A histidine at the end of a strand gives this site its character, with a glycine, a second histidine and a lysine following it into a loop. The target is UPF0235 protein ENS88_08185, from a Limisphaerales bacterium, and the binder is a small helical protein. The structures and the binding calls in these notes are all computed; nothing here has been measured.

The target sequence: MKCLIPTSNGVLLKLKVQPRASKNQIVGLHGDYLRLRINAPPCENAANEALIEYLSEVLQCPKSRLSIVHGHKSSIKTLSITNMDLDHISSILESQISSK

The starting binder: NSEEEEEEREMFQRMYDFFREMGRDMVENPEEVNSPQFLRIWINQYRYLRRLLRGRNEELRRRLDRVYRRYMREYRRRLRQ

A model of the two together, with the target as the first chain:
């Protein structure tokens, strides 16, 4: 997936986040970005916390392996995912898009 | 096997392009770079990609070095203010 960039100890995930959604949803790819809808108000802390919680559930990993490293105040965000393989993450995310 | 080589070349190009984008944001959006985690990840990504490119794409490796030096110099200059 073009939204996943390998690192020495995991991946970076490129996100486009839309808050104020009725439910949390992985929408699909748009260019190099994974588009997400997040059920949270558009304020920085609430949207970012809801995003981390949602992806922790989707990826089945502890929140401590996930962090927003760029774009805290932006709809365009970079998420660091540590100690998880790129192909495994890609498989999970692709299954979320296909299961609509 | 040329299909694997093309996929690898495209992966390295994506890694480089995003590394440059992050570096540009360090200069243009300093609020996003005040995180020590951001800088550590950016530097580690430079080291990782630089190692992967050795002997495989020296032109891209030289571009990577130039981007790293440019944005690291600018970042350090801002710290002195």
């Amino acid at each position: 997936m073009k939204c996943l960039i390998p690192t020495s100890n995991g991946v970076l995930l490129k996100l486009k986040v839309q808050p104020r959604a009725s439910k949390n949803q992985i929408v699909g790819l748009h260019g190099d970005y994974l588009r997400l809808r997040i059920n949270a108000p558009p304020c920085e802390n609430a949207a970012n916390e809801a995003l981390i919680e949602y992806l922790s559930e989707v990826l089945q990993c502890p929140k401590s392996r996930l962090s927003i490293v760029h774009g805290h105040k932006s709809s365009i965000k970079t998420l660091s995912i540590t100690n998880m393989d790129l192909d495994h993450i890609s498989s999970i995310l692709e299954s979320q898009i296909s299961s609509k | 096997n040329s299909e694997e080589e093309e996929e690898e070349r495209e992966m390295f190009q994506r890694m480089y392009d995003f590394f440059r984008e992050m570096g540009r944001d360090m200069v243009e959006n300093p609020e996003e770079v005040n995180s020590p985690q951001f800088l550590r990840i950016w530097i580690n990504q430079y080291r990782y990609l630089r190692r992967l490119l050795r002997g495989r794409n020296e032109e891209l490796r030289r571009r990577l070095d130039r981007v790293y030096r440019r944005y690291m110099r600018e970042y350090r200059r801002r710290l002195r203010q």

That histidine is the target's H70, and the loop after it runs G71, H72, K73. Beside them lies a greasier strand surface built from I5, P6, L12 and V69, with K2 at one edge and T7 and S8 at another. In the starting model, binder helix 1 lays M11, M15 and F18 over the greasy part, while R14 rests on K2. Further along the helix, D25 hydrogen-bonds to H70. The binder's E32, in the loop between its helices, reaches H70 and G71. Helix 2 contributes Q37, I41, Q45 and Y48. Each step below makes one or more mutations to the running best, which at first is this starting design.

I41A — predicted call: much worse. In the starting design I41, on helix 2, packs against the target's L12 and V69. A41 keeps no steady contact with the target, and F18 loses its hold on I5 while E32 loses G71 and H70. Alanine is probably too small to fill the space isoleucine leaves on this greasy patch. The starting design remains the running best.

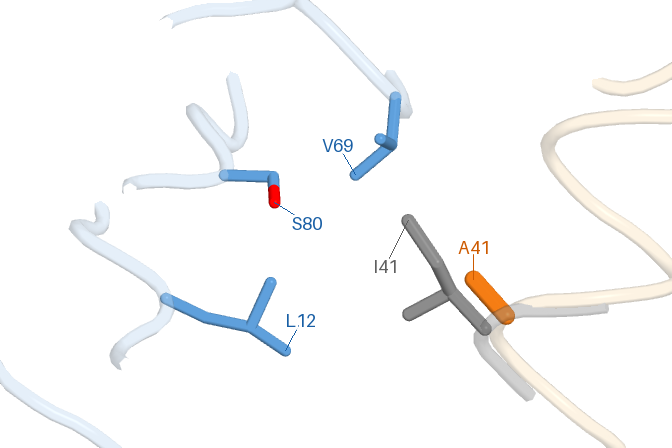
I41A on binder helix 2, with the old side chain in gray, the new one in orange and the target's L12, V69 and S80 in blue. Each close-up shows one of several predicted models, with close polar atoms joined by dashes; the discussion ignores those that don't recur across predictions.

F18L/Q37I is a predicted gain for binding, and a plain one. On helix 1, F18 packs on I5, L12, K14 and T78; L18 keeps all of these but T78. On helix 2, Q37 hydrogen-bonds to S67 and packs on V69, whereas I37 only grazes S67. Elsewhere, M22 now packs on H70, E31 on K73, and the backbone of E32 pairs with that of G71. The local contacts shrink, so the gain may come from this resettling around the loop. The mutations arrive together, so neither can claim the credit. Both are carried forward in the new running best.

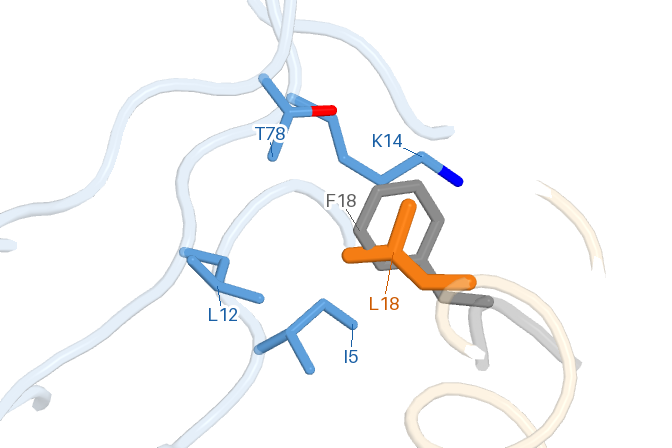
F18L on binder helix 1, near the target's I5, L12, K14 and T78.

For M11L, predicted binding to the target is much lower. M11 sits on helix 1 and packs on P6, and so does L11. The changes appear further off: R14 no longer packs on I5, M22 leaves H70, and E32 loses a backbone hydrogen bond with H72. Leucine is as greasy as methionine but shorter and branched, so shape may matter here, though the contacts at position 11 don't explain so large a drop. M11 stays in the running best.

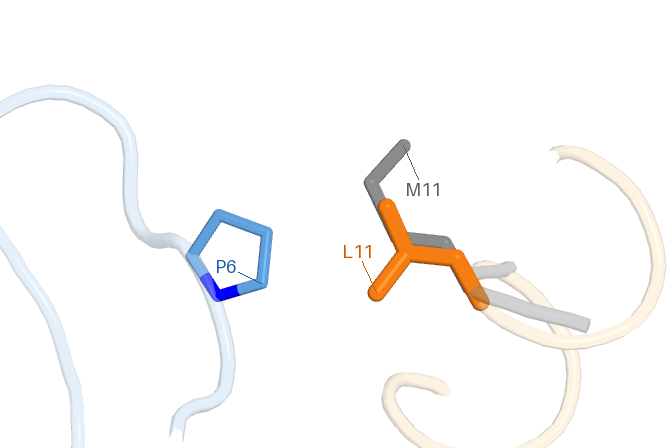
M11L on binder helix 1, beside the target's P6.

E31Y/E32Y: a much worse binder, by prediction. Both residues sit in the binder's loop. E31 packs on K73, and Y31 covers both H72 and K73. E32 does far more: its backbone hydrogen-bonds to H72 and pairs with the backbones of G71 and H72, while its side chain bonds to the backbone of H72, K73 and S74. Y32 still bonds to the backbone of G71 and H72 and packs on H70, but the rest goes. Two acids are lost beside a lysine, a likely cost, though the step can't say which matters more. The running best is unchanged.

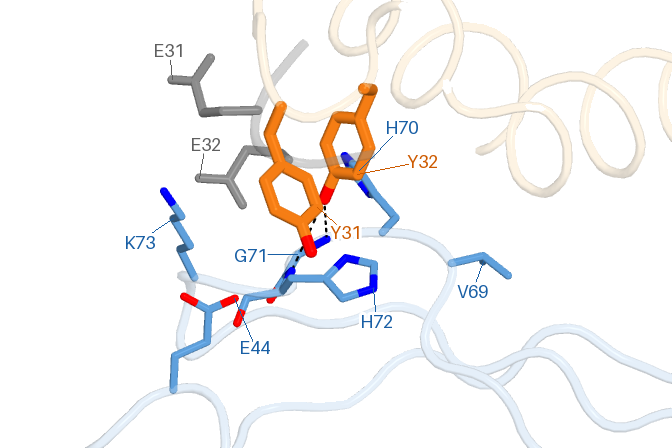
E32Y and E31Y in the binder's loop, around the target's H70, G71, H72 and K73.

In the presence of E32F, binding to the target appears diminished in the model, plainly rather than drastically. This step tests position 32 alone. The hydrogen bonds that E32 makes to the G71–S74 stretch all disappear, and F32 merely packs on K73. A phenylalanine side chain has neither a charge nor a hydrogen-bonding group, so it probably can't replace what glutamate offers this polar loop. E32 is kept in the running best.

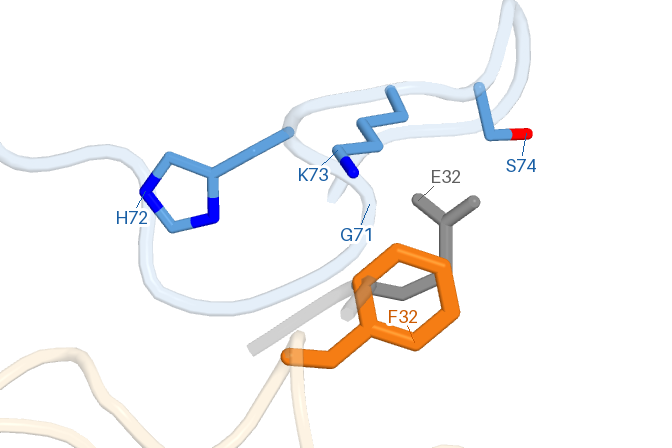
E32F in the binder's loop, facing the target's G71, H72, K73 and S74.

Introduce R14F/E32D and what you get is a large predicted decline in binding. R14, on helix 1, packs on K2 and I5; E32 holds the target's loop as before. Neither F14 nor D32 can be placed with confidence, so their new contacts can't be read. Aspartate keeps the negative charge but is shorter than glutamate, which may cost it reach. F14 arrives in the same step, however, and the blame can't be divided. The running best keeps R14 and E32.

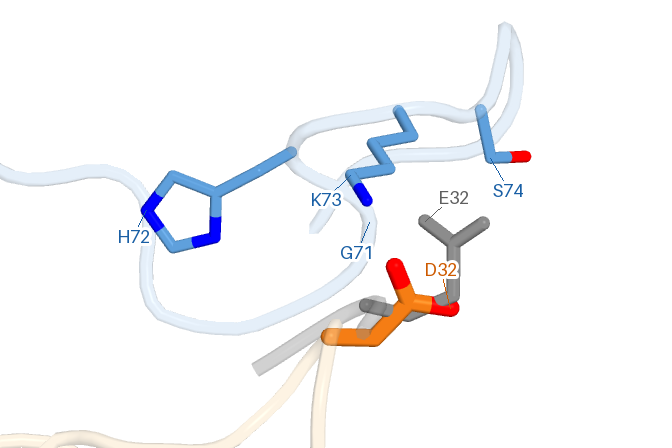
E32D in the binder's loop, near the target's G71, H72, K73 and S74.

Y48L — predicted call: no real difference. Y48 lies on helix 2 and packs on T7 and S8. L48 keeps T7 and lets go of S8, and R14 loses its packing on I5. Leucine is smaller than tyrosine, which may be why it covers less, yet the prediction hardly registers the loss. This edge of the interface seems tolerant of the swap. The mutation is not carried forward.

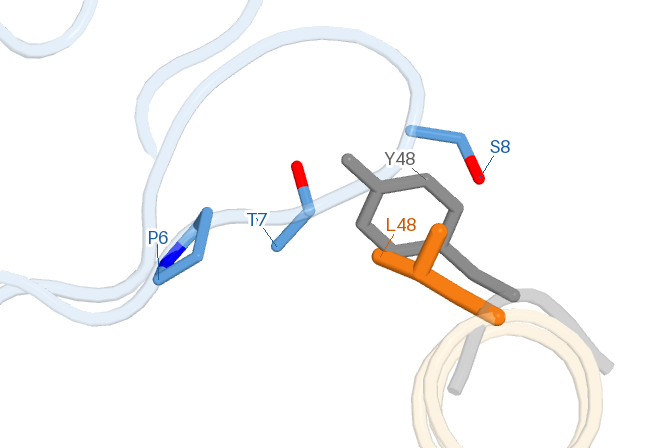
Y48L on binder helix 2, by the target's P6, T7 and S8.

M15Y/D25N is a predicted loss for binding, and a large one. Both positions are on helix 1. M15 packs on I5 and P6, and Y15 does the same. D25 hydrogen-bonds to H70 and packs on it; N25 keeps only the packing. F38 gains V69 and Y48 gains P6, but M11 leaves P6 and R14 leaves I5. Asparagine lacks aspartate's negative charge, which may weaken its pull on the histidine, though Y15 could equally be at fault. The running best stands.

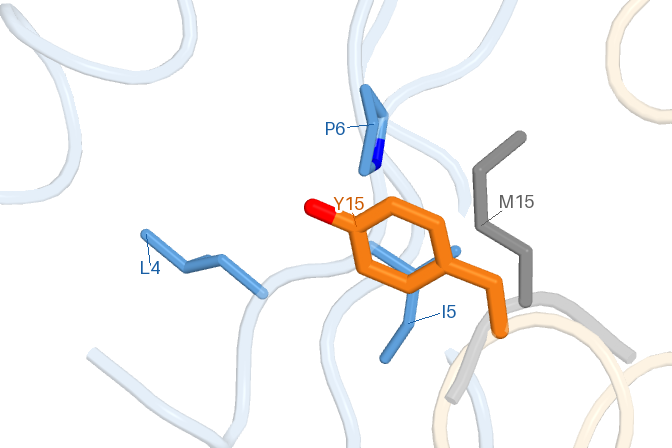
M15Y on binder helix 1, with the target's L4, I5 and P6.

For M15Q, predicted binding to the target is much lower. Here position 15 changes alone. Q15 still packs on I5 and P6, and its side chain even adds a hydrogen bond to the backbone of P6. On paper that looks like an improvement. The likely catch is polarity: glutamine puts a water-loving group against a greasy surface, and one hydrogen bond doesn't seem to repay that. M15 remains in the running best.

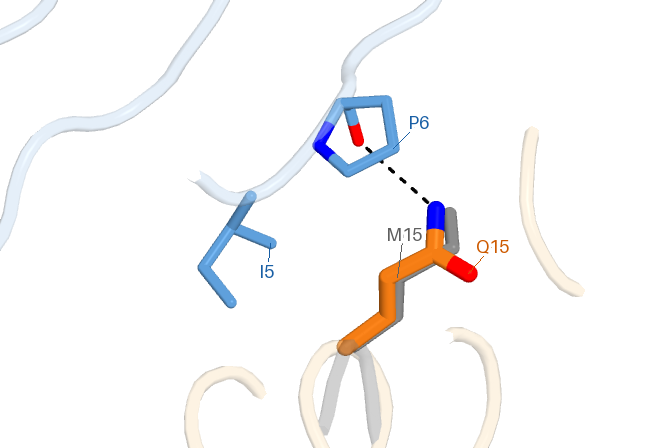
M15Q on binder helix 1, against the target's I5 and P6.

R14Y/N34Y: a much worse binder, as modelled. On helix 1, R14 packs on K2 and I5, whereas Y14 packs on K2 and hydrogen-bonds to it but leaves I5. In the loop, N34 grazes H72, and Y34 has no steady contact. E32's backbone also loses its hydrogen bonds to H72. Tyrosine is far bulkier than asparagine, so Y34 may disturb the loop, but the paired change leaves that unproven. Neither mutation joins the running best.

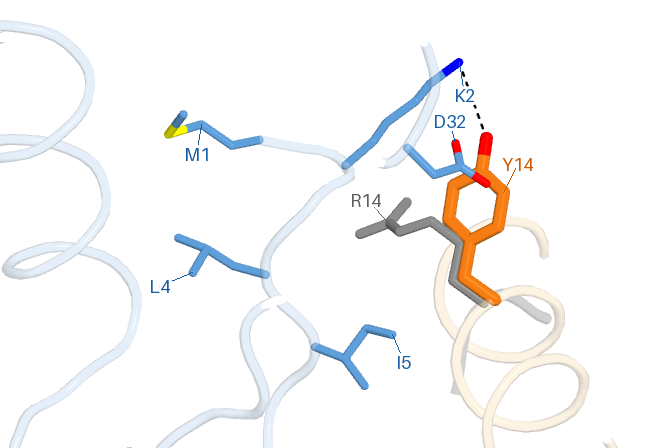
R14Y on binder helix 1, near the target's K2, I5 and D32.

In the presence of E21A/I41Y, binding to the target appears greatly diminished in the prediction. E21, on helix 1, grazes Y33 and H70, and A21 touches nothing steadily. On helix 2, I41 packs on V69; Y41 keeps that, and adds packing and a hydrogen bond to S80. Y48 picks up P6, but Q45 drops T7 and E32's backbone loses its bonds to H72. Tyrosine may be too large for the spot despite its new contacts, and the missing acid at 21 may also count. The running best keeps E21 and I41.

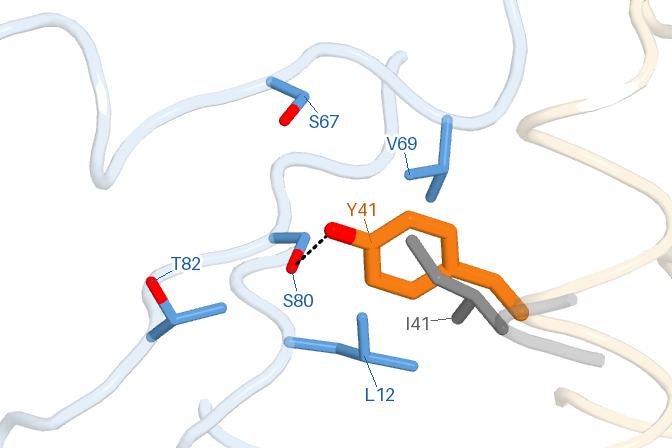
I41Y on binder helix 2, around the target's L12, V69 and S80.

Introduce M22R/E32S and what you get is a large predicted decline in binding. M22 packs on H70 from helix 1, and E32 holds the G71–S74 stretch from the loop. Neither R22 nor S32 has a position the model is sure of. Serine is short and uncharged, so it likely can't do glutamate's work beside K73, but R22 changes at the same time and the two effects can't be separated. The running best is unchanged.

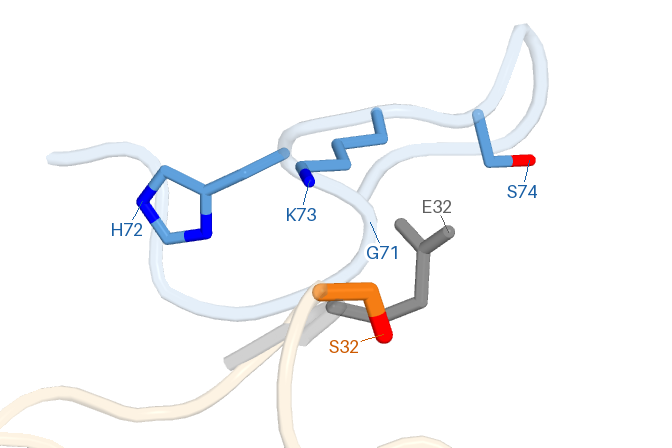
E32S in the binder's loop, facing the target's G71, H72, K73 and S74.

R14E — predicted call: worse, by a plain margin. This step changes position 14 by itself. R14 packs on K2 and I5 from helix 1, and E14 only grazes them. E31 also leaves K73, and E32 loses G71. An acid near a lysine ought to be attractive, so charge alone gives the wrong guess; glutamate's shorter side chain may simply cover less. R14 stays in the running best.

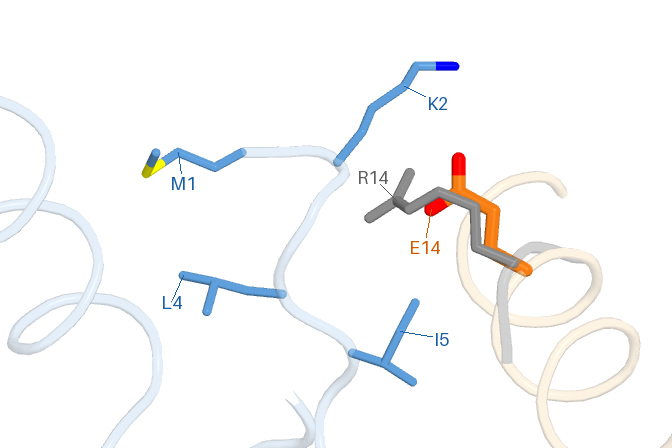
R14E on binder helix 1, near the target's K2 and I5.

E21K is a predicted loss for binding, again a plain one. E21 grazes Y33 and H70 from helix 1; K21 grazes only H70, and R14 no longer packs on I5. The contacts are slight before and after, so they explain little. One plausible reason is charge, since lysine puts a positive group where an acid faced a histidine. E21 is retained in the running best.

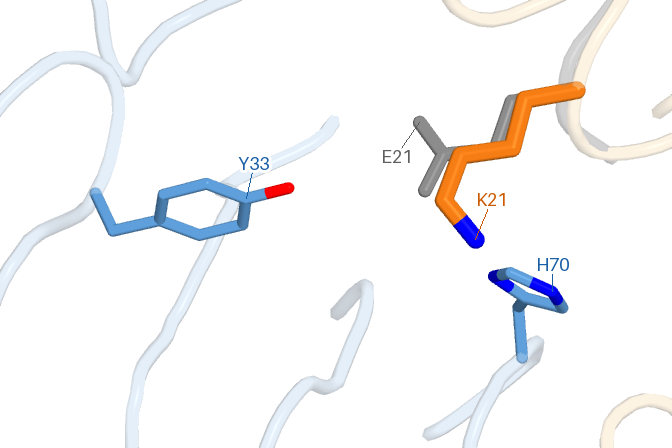
E21K on binder helix 1, beside the target's Y33 and H70.

For I41V, predicted binding to the target is higher, by a plain margin. I41 packs on V69 from helix 2, while V41 only grazes L12, V69 and S80. Meanwhile I37 packs on S67, Y48 packs on P6, and R14 loses I5. Valine is slightly slimmer and just as greasy, which may let its neighbors settle closer. That is tentative, because Y48 also gains P6 in steps that do badly. I41V is carried forward, and the running best now holds F18L, Q37I and I41V.

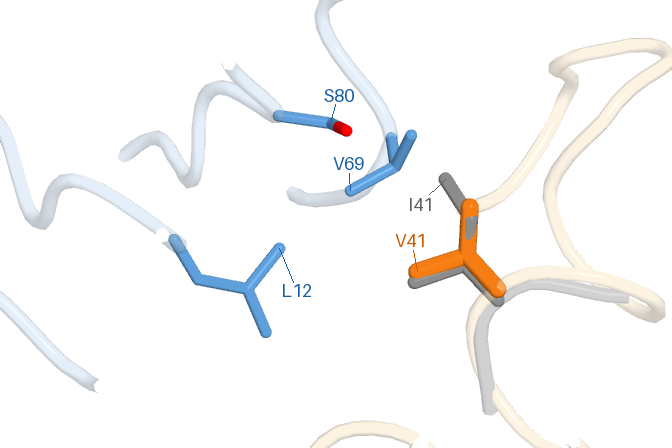
I41V on binder helix 2, near the target's L12, V69 and S80.

N34T: no real change in predicted binding. In the binder's loop, the backbone of N34 hydrogen-bonds to H72, and T34 only grazes that histidine. S35 gains packing on V69, while I37 gives up S67. The lost bond comes from the backbone, not from asparagine's side chain, which may be why a small polar substitute does about as well. N34 stays in the running best.

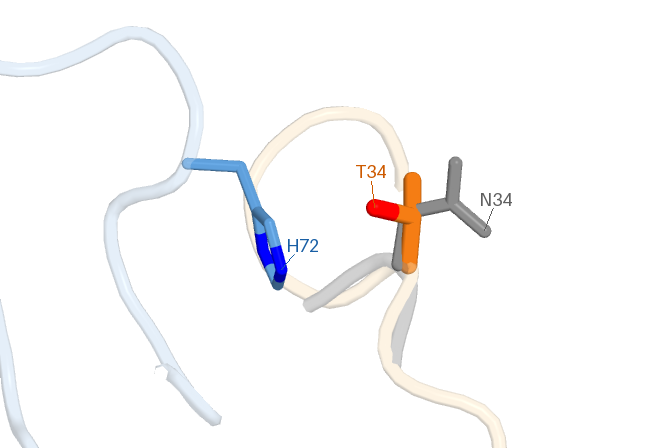
N34T in the binder's loop, by the target's H72.

In the presence of I37V, binding to the target appears unaffected in the prediction. I37 packs on S67 and V69 from helix 2, and V37 merely grazes both. Valine is one carbon smaller, which probably accounts for the lighter touch, but it is still greasy and the call doesn't move. The running best keeps I37.

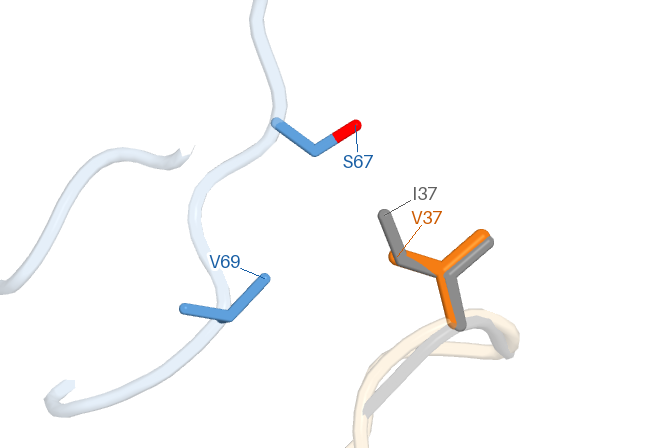
I37V on binder helix 2, beside the target's S67 and V69.

The overall best is therefore the starting design with F18L, Q37I and I41V, predicted to bind better than the start, with an interface modelled confidently.

The final binder: NSEEEEEEREMFQRMYDLFREMGRDMVENPEEVNSPIFLRVWINQYRYLRRLLRGRNEELRRRLDRVYRRYMREYRRRLRQ

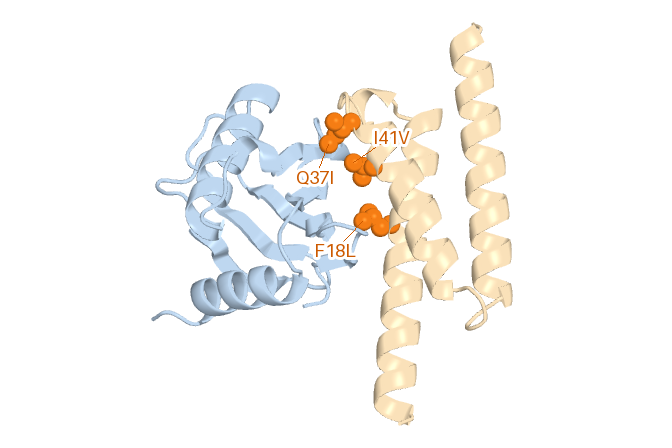
The whole final complex, with the target in pale blue, the binder in pale orange and the side chains that differ from the start as orange spheres.

What does this target want from a binder? Over the greasy strand surface, the predictions favor unbranched, greasy side chains at 11 and 15: methionine holds both places, and neither leucine at 11 nor glutamine at 15 matches it. Position 41 favors a mid-sized greasy residue, valine over isoleucine, with alanine far too small; tyrosine also does badly there, but only alongside E21A. Leucine at 18 and isoleucine at 37 come in as a pair, so their separate worth is unknown, though valine serves equally well at 37.

Around H70 and the loop after it, the predictions favor acids. E32 is the clearest case: phenylalanine alone is worse, and tyrosine, aspartate and serine all fail in company with other mutations. Keep E21 rather than lysine. Keeping D25 is reasonable too, though its only test is tangled with M15Y. At K2, arginine at 14 is favored over glutamate, even though opposite charges might suggest otherwise. Positions 34 and 48 look more forgiving, at least toward threonine and leucine.

The broader lesson is to avoid judging a mutation by its new contacts alone. Q15 and Y41 both gain a hydrogen bond in designs predicted to be much worse, while V41 touches the target more lightly in one predicted to be better. Match size and polarity to the patch first, then look at what the neighbors do.